# Designing a minibinder against a HAD-IIIA family hydrolase

Our target was the HAD-IIIA family hydrolase from Caldifermentibacillus hisashii.

Target sequence: MSKTNIKKNQQQIEPFPCILEILDFLQTKNIQTIIITNGPSTSQRNKINNLRLNKYFSLEQIIVSEEENIAKPDIGIFRLAESRFKLDRTKTWFIGDSYVNDIVGAANAGWNTIWFNRNYKIKNEKTNLLKTKTVFSSLELKDYLFDMFKNQ

Starting binder sequence: PPRVAGPDEDVVILSLDKALAQELARARGRSEAAFRRARADNLEDQIRYARKRARRSPLFRDLLAAYQRELRRVRA

Computed backbone of the complex, before any changes:
Amino acid sequence: MSKTNIKKNQQQIEPFPCILEILDFLQTKNIQTIIITNGPSTSQRNKINNLRLNKYFSLEQIIVSEEENIAKPDIGIFRLAESRFKLDRTKTWFIGDSYVNDIVGAANAGWNTIWFNRNYKIKNEKTNLLKTKTVFSSLELKDYLFDMFKNQ
Amino acid sequence: PPRVAGPDEDVVILSLDKALAQELARARGRSEAAFRRARADNLEDQIRYARKRARRSPLFRDLLAAYQRELRRVRA
């Protein structure tokens, strides 16, 4: 087995990243997608460029906390997104890995939430009563979203 | 121009702060070392942002501590 085959096998053995498959699917179904991210403008914009996400997100579909001077989990960033994109809370799904920043924040805004808990982190006791869908891999996330939107 | 969803259309919003960004980097074939460097850089930026707000926000104080713990883990 060559070094190239060994590296290819290692990439296939690591949790396969179904997230691009999910983004392709959502695009095929014409489901609007948005990014909300905390951090400095330059750093976050560079991260998005390095991940080559411009196929899926225009510059206007990305909300960066420093650019707005509001950050998750402050309800203001979610209300900003609602106003900018005319979101219906009952039809808005927020997917994030931080329980406090993402799940508590979006749930307090009245959005549906999916907790991407790949590292099996423990909930904060203050918010353990929040109802949210929890997934532990991008494969589980794919299965959930594909089932949700398969008939659109 | 950004696509605006209709009243009956679902919208999916992603956070790219941590684990989802890692999944995307792996999907793009980035090496684990390059991803760790990018994650550390991002965490340093998030720490700087949270530090500005930690004095007046208990939530940002907790976030600052969590980001600092994660940065130590990534650099180990």
């Amino acid at each position: 087995m060559s070094k190239t085959n060994i590296k290819k096998n290692q990439q296939q053995i690591e949790p396969f990243p179904c997230i691009l498959e999910i983004l392709d699917f959502l695009q095929t179904k014409n489901i609007q997608t948005i990014i909300i991210t905390n951090g400095p403008s330059t750093s976050q914009r560079n991260k998005i460029n390095n991940l080559r996400l411009n196929k899926y997100f225009s510059l206007e579909q990305i909300i960066v906390s420093e650019e707005e001077n509001i950050a998750k989990p402050d309800i203001g960033i979610f209300r900003l997104a609602e106003s900018r994109f005319k979101l219906d809370r009952t039809k808005t799904w927020f997917i994030g890995d931080s329980y406090v920043n993402d799940i508590v924040g979006a749930a307090n805004a009245g959005w549906n939430t999916i907790w991407f808990n790949r590292n099996y982190k423990i909930k904060n006791e203050k918010t353990n009563l929040l109802k949210t869908k929890t997934v532990f891999s991008s494969l589980e996330l794919k299965d959930y979203l594909f089932d949700m939107f398969k008939n659109q | 121009p950004p696509r605006v969803a209709g009243p009956d259309e679902d919208v999916v919003i992603l956070s790219l702060d941590k684990a989802l960004a890692q999944e995307l980097a792996r999907a793009r074939g980035r090496s684990e070392a390059a991803f760790r460097r990018a994650r550390a850089d991002n965490l340093e930026d998030q720490i700087r942002y949270a530090r500005k707000r930690a004095r007046r926000s208990p939530l940002f104080r907790d976030l600052l501590a969590a980001y600092q713990r994660e940065l130590r883990r990534v650099r180990a």

All the structures and binding effects that follow were predicted by computation, and none was measured.

## 1. I13V, Y49A and L63M

The first design combined I13V, Y49A and L63M, and was predicted to leave binding about the same. The substitutions shortened a side chain on the binder's strand, removed an aromatic ring from its second helix and put a more flexible residue in its third. Neither design could be placed reliably on the target, so we had no contacts to compare. The starting sequence remained the reference, meaning the best design so far.

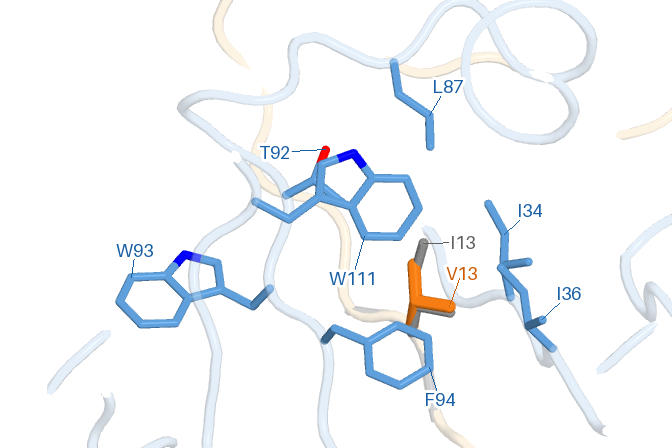
Here is I13V near target Ile34, Ile36 and Phe94, with the old side chain gray, the new one orange and target residues blue. In every panel, a dashed line is a polar contact in that particular model; the description keeps to bonds found in a majority of the models.

## 2. D10P, A38N and Y49W

Together, D10P, A38N and Y49W were predicted to boost binding, and a definite pose emerged. Binder Pro10, in the loop before the strand, nestled against target Ile31, Phe149 and Gln152, a mostly nonpolar spot that plausibly suited proline better than aspartate. On the binder's second helix, Trp49 lay against target Arg45 and Leu59 and hydrogen-bonded to Glu60, while binder Asn38 found no consistent partner. We could not credit any one substitution, and all three entered the new reference.

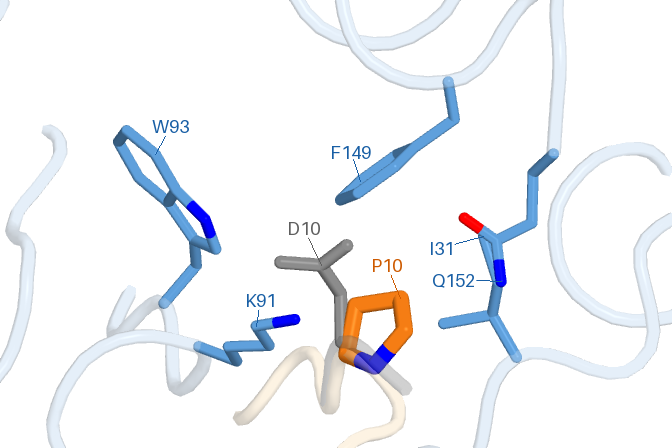
D10P is shown beside target Ile31, Phe149 and Gln152.

## 3. V4L, L16W and A21V

Next came V4L, L16W and A21V, which were expected to hurt. In the reference, binder Val4 and Ala21 only grazed the target, whereas Leu16, just past the strand, rested on target Ile35 and made a backbone hydrogen bond to target Lys47. The variant had no dependable pose. Tryptophan may have been too bulky there, though it was not tested alone.

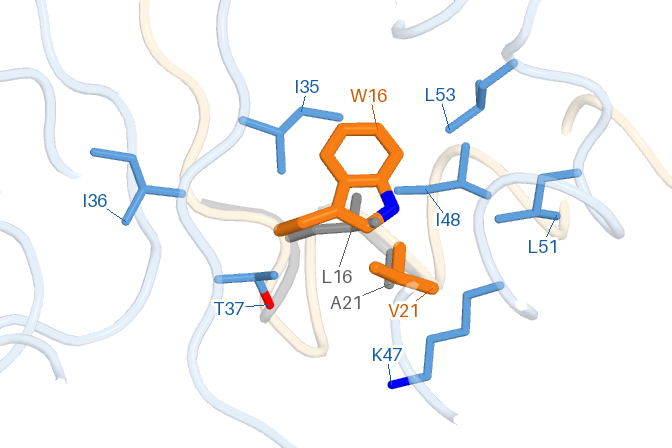
L16W and A21V appear with target Ile35, Lys47 and Leu51.

## 4. R28N

On its own, R28N was predicted to be harmless, but no improvement. Arg28, on the binder's first helix, had leaned against target Arg52. Asparagine preserved that contact and hydrogen-bonded to the backbone of target Leu51, suggesting that a shorter, neutral polar side chain could serve here. The reference kept arginine.

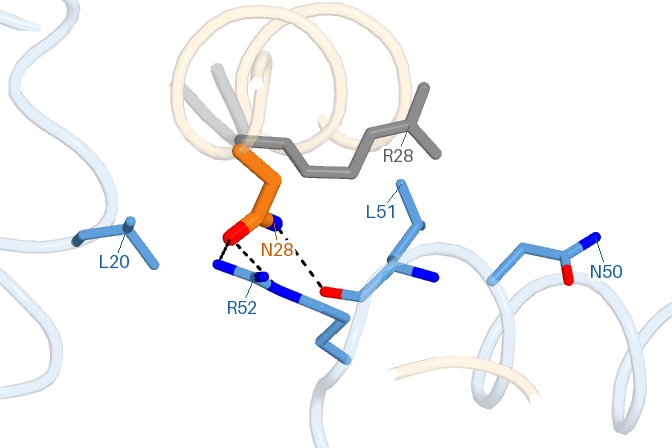
This view shows R28N with target Leu51 and Arg52.

## 5. A5L, P7E and S31L

The loop substitutions A5L, P7E and S31L were expected to reduce affinity. Binder Ala5 had sat against target Gln32 and bonded to it through the backbone, binder Pro7 had brushed target Asp88, and binder Ser31 had no lasting contact. Afterward the placement became uncertain. Crowding at Gln32 or repulsion between the new glutamate and Asp88 might have contributed, and the reference stood.

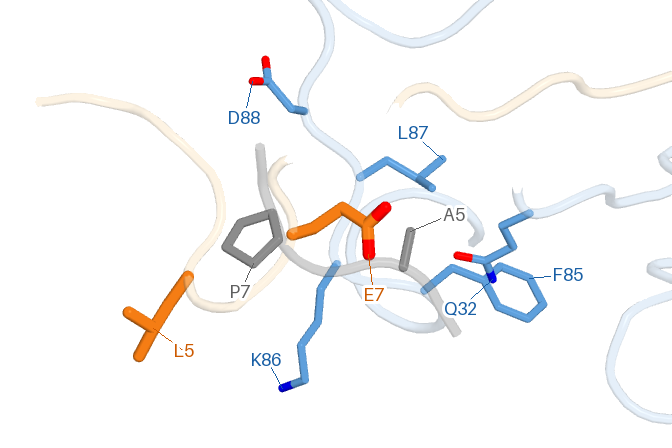
P7E and A5L are drawn with target Gln32, Phe85 and Asp88.

## 6. P10T, I13V and N42F

Combining P10T, I13V and N42F was predicted to diminish binding, and left no trustworthy pose. All three binder positions had been engaged: Pro10 in its nonpolar niche, Ile13 among target Ile34, Ile36, Phe94 and Trp111, and Asn42 in a hydrogen bond with target Asn54. I13V had also appeared in the neutral first design, but that comparison lacked a defined interface and could not clear it. None was kept.

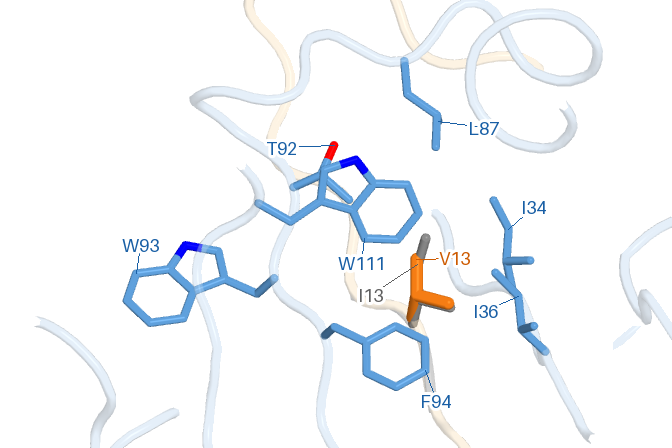
I13V is seen among target Ile34, Ile36, Phe94 and Trp111.

## 7. L14N, D17F and E23A

A design carrying L14N, D17F and E23A was predicted to be harmful. Binder Leu14 had paired its backbone with target Ile34 and Ile36 while touching Ile95. Binder Asp17 and Glu23 had formed salt bridges with target Lys72 and Arg118, respectively. Losing a hydrophobic strand residue along with both charges may explain why the variant found no settled position. It was set aside.

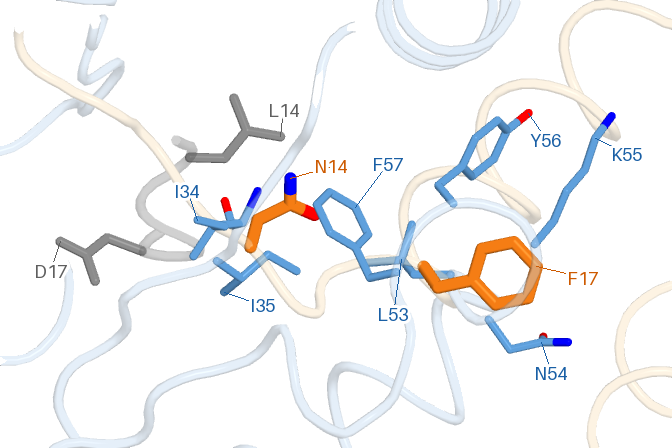
D17F and L14N, with the variant overlaid on the earlier pose, are shown with target Ile34, Ile35 and Phe57.

## 8. N42D

The single substitution N42D was expected to enhance affinity. On the binder's second helix, Asn42 had hydrogen-bonded to target Asn54. Aspartate instead bonded to target Ser43 and formed a salt bridge with Lys47. Since the two side chains are nearly the same size, charge was the likely cause. Elsewhere, binder Leu59 reached target Pro73, and binder Ala19 lost its backbone bond to target Asp97. This became the reference.

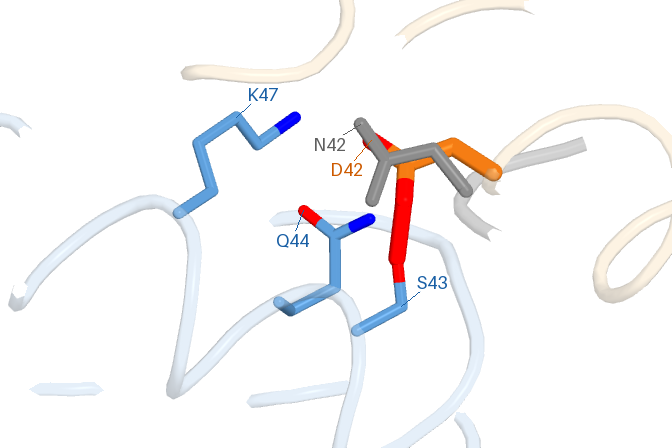
N42D, with the old binder overlaid on the new pose, appears beside target Ser43, Gln44 and Lys47.

## 9. R28L

R28L was predicted to diminish binding. Binder Arg28 had been hydrogen-bonding to the backbones of target Leu51 and Arg52. Leucine touched both residues and removed a like-charge pairing with Arg52, but its side chain could form neither bond. Recall that asparagine, which bonded to Leu51, had been tolerated. We could infer a preference for a hydrogen-bond donor, and arginine stayed.

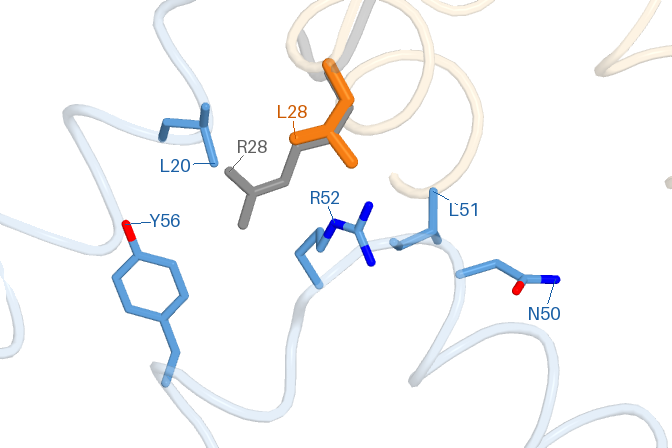
Here R28L faces target Leu20, Leu51 and Arg52.

## 10. A5T, A19L and A25R

With A5T, A19L and A25R, the design was expected to reduce affinity sharply. The binder shifted, and its Leu19 kept alanine's contact with target Phe116 but lost Asp97. Binder Thr5 hydrogen-bonded to target Gln32, and binder Arg25 found no regular partner. The binder's Leu20 and Leu24 also lost hydrophobic contacts, so perhaps the larger side chains displaced the first helix. The reference was unchanged.

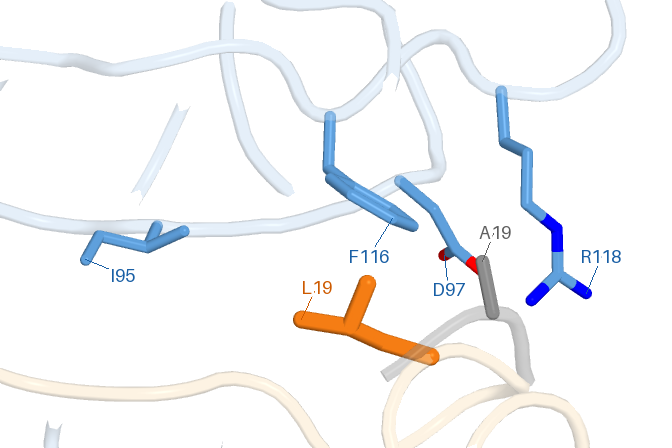
A19L is shown with target Asp97, Phe116 and Arg118.

## 11. V4L, D17S and A21L

V4L, D17S and A21L together were predicted to boost binding greatly. Binder Asp17 had bridged to target Lys72, but had also sat near the negative Asp102. Serine gave up both interactions and hydrogen-bonded to target Asp97. Binder Leu4 and Leu21 settled against target Phe85 and Lys47, respectively, where the smaller residues had made only glancing contacts.

Less charge repulsion and fuller packing were both plausible contributors. All three substitutions joined the reference, including V4L, which had been discarded with its companions in design 3.

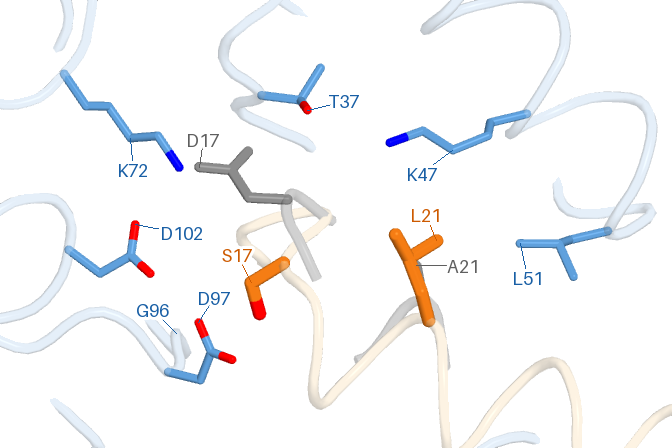
D17S and A21L appear among target Lys47, Lys72, Asp97 and Asp102.

## 12. L4T, L14K and S17K

We then had L4T, L14K and S17K, a set expected to hurt badly. Binder Leu4 had covered target Phe85, binder Leu14 had met target Phe57 and Ile95, and binder Ser17 had bonded to target Asp97. No reliable pose survived. Making two hydrophobic contacts polar probably cost more than any attraction between lysine and the nearby aspartates could repay. None went forward.

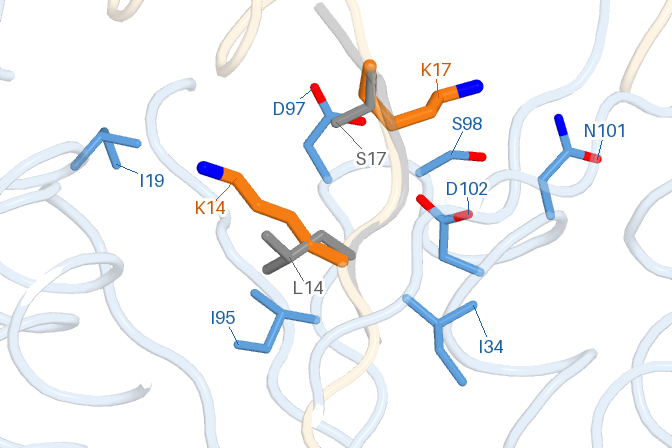
L14K and S17K are drawn with target Ile95, Asp97 and Asp102.

## 13. E9T, P10E and L21I

The substitutions E9T, P10E and L21I were predicted to be very harmful. In a shifted pose, binder Thr9 hydrogen-bonded to target Trp93, binder Glu10 formed a salt bridge with target Lys91, and binder Ile21 met target Leu51. However, proline's nonpolar contacts disappeared, as did the hold of binder Arg3, Leu4 and Ala5 on target Gln32 and Phe85. The new bonds apparently did not compensate, and the reference held.

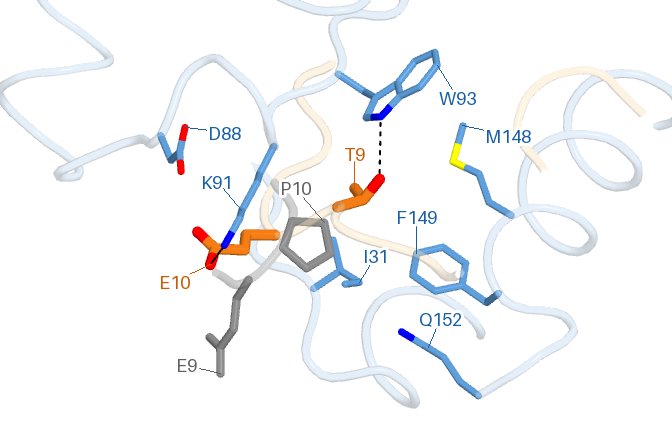
This close-up shows P10E and E9T with target Lys91, Trp93 and Phe149.

## 14. Q46K

Taken alone, Q46K was expected to help. Gln46, on the binder's second helix, had hydrogen-bonded to the backbone of target Asn38. Lysine lost that bond and sat near another positive charge, target Lys47. Binder Leu24 traded target Leu51 for target Leu20, while binder Arg28 and Arg30 lost bonds to the target backbone. These contacts did not explain the predicted gain, but the design became the reference.

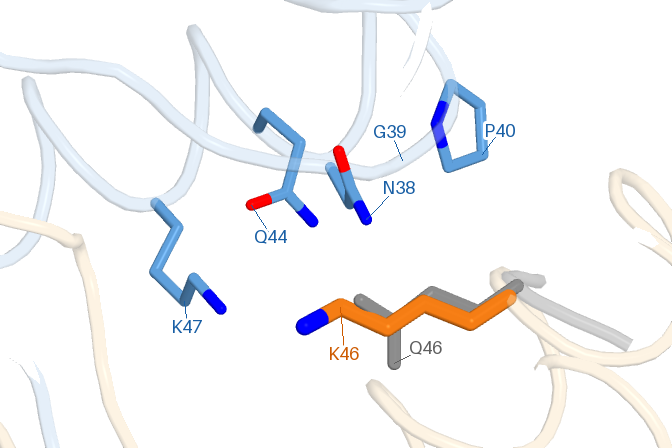
Q46K is seen near target Asn38, Gln44 and Lys47.

## 15. L16T, A19Y and W49F

Introducing L16T, A19Y and W49F was predicted to diminish binding severely. By now, binder Trp49 lay across target Asn38, Gly39, Pro40, Ser65, Glu66 and Ala71, of which phenylalanine retained only Ser65 and Ala71. Binder Thr16 exchanged leucine's partners, target Lys47 and Ile48, for Ile35 and Thr37. Binder Tyr19 added a hydrogen bond to target Asn119. Reduced packing at positions 16 and 49 may have outweighed the additions, and none was retained.

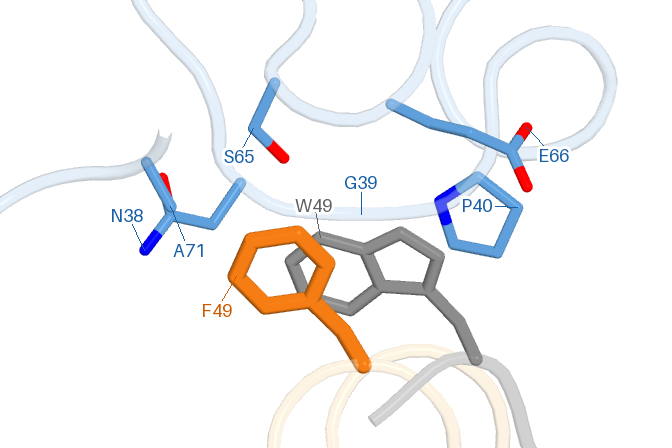
W49F is shown against target Pro40, Ser65, Glu66 and Ala71.

## 16. E23R

The charge reversal E23R was expected to reduce affinity substantially. Glu23, on the binder's first helix, had formed a salt bridge with target Arg118 and a hydrogen bond with Ser138. Arginine lost both and placed a positive charge beside Arg118. With only one substitution involved, this was good evidence that the site favored an acidic partner. Glutamate stayed.

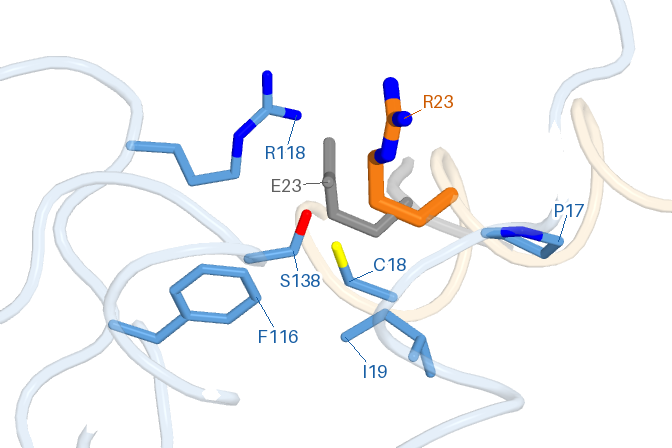
E23R appears with target Ile19, Arg118 and Ser138.

## 17. P10W, L14K and E23Q

As a group, P10W, L14K and E23Q were expected to hurt considerably. The binder moved, and its Trp10 lay against target Ile34, Phe85 and Leu87, away from proline's niche. Binder Lys14 bridged to target Asp97 and Asp102, but its backbone now paired with Ile95 instead of Ile34 and Ile36. Binder Gln23 touched target Phe16, without the bridge to Arg118. The altered strand pairing may have been costly despite the new salt bridges, and the reference remained.

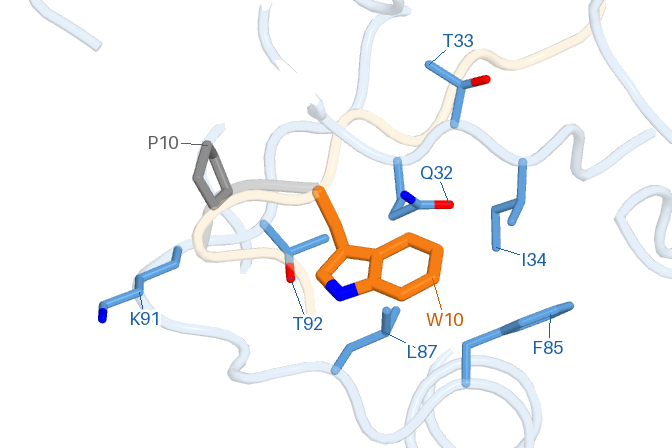
Here P10W is drawn with target Gln32, Ile34, Phe85 and Leu87.

## 18. Q22R

Q22R was predicted to make little difference to binding. Gln22, on the binder's first helix, had rested against target Arg118 and hydrogen-bonded to Asn119. Arginine replaced that bond with a salt bridge to target Glu14, but brought its charge close to Arg118. Gain and cost seemingly cancelled, so the reference kept glutamine.

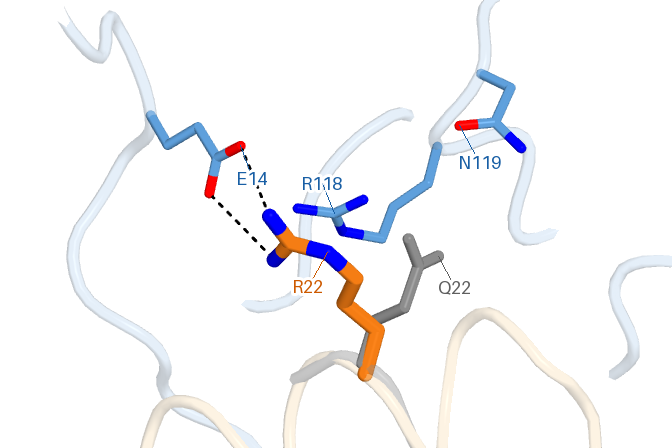
Q22R is shown with target Glu14, Arg118 and Asn119.

## What the predictions favored

The best design overall was design 14, which carried V4L, D10P, D17S, A21L, A38N, N42D, Q46K and Y49W. It had a confidently modelled interface and was predicted to bind far better than the start.

Final binder sequence: PPRLAGPDEPVVILSLSKALLQELARARGRSEAAFRRNRADDLEDKIRWARKRARRSPLFRDLLAAYQRELRRVRA

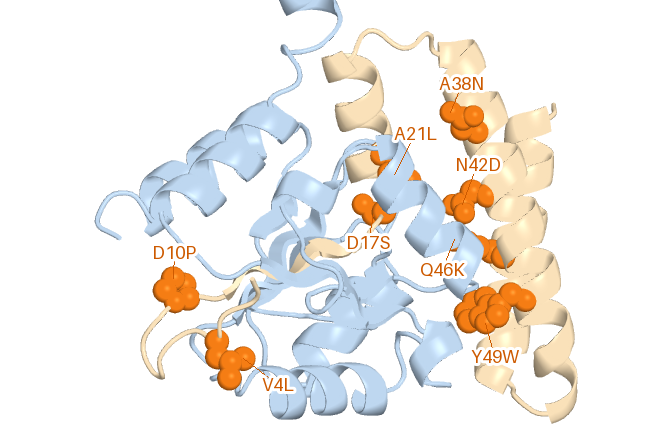
The whole complex shows the target in pale blue and the binder in pale orange, with side chains that differ from the start as orange spheres.

So what did this target want? The predictions favored a binder strand, from Val11 to Ser15, paired with the target backbone around Ile34 on one side and Trp93 and Ile95 on the other, with hydrophobic side chains at binder positions 13 and 14. Around it, they favored leucines at binder positions 4, 16 and 21, proline at 10, a small neutral residue at 17, alanine at 19 and tryptophan at 49. Those preferences all came from grouped substitutions, so each remained tentative.

Single substitutions gave firmer guidance. They favored acidic binder residues at 23 and 42, facing target Arg118 and Lys47, and a hydrogen-bond donor at 28 for the backbone of target Leu51. Lysine at binder position 46 was also preferred, without an evident structural reason.

The predictions argued against a positive charge at binder position 23, a purely nonpolar side chain at 28 and, less directly, a polar residue at 14 or the loss of proline at 10. Above all, they disfavored gaining new polar bonds at the expense of established packing and strand pairing.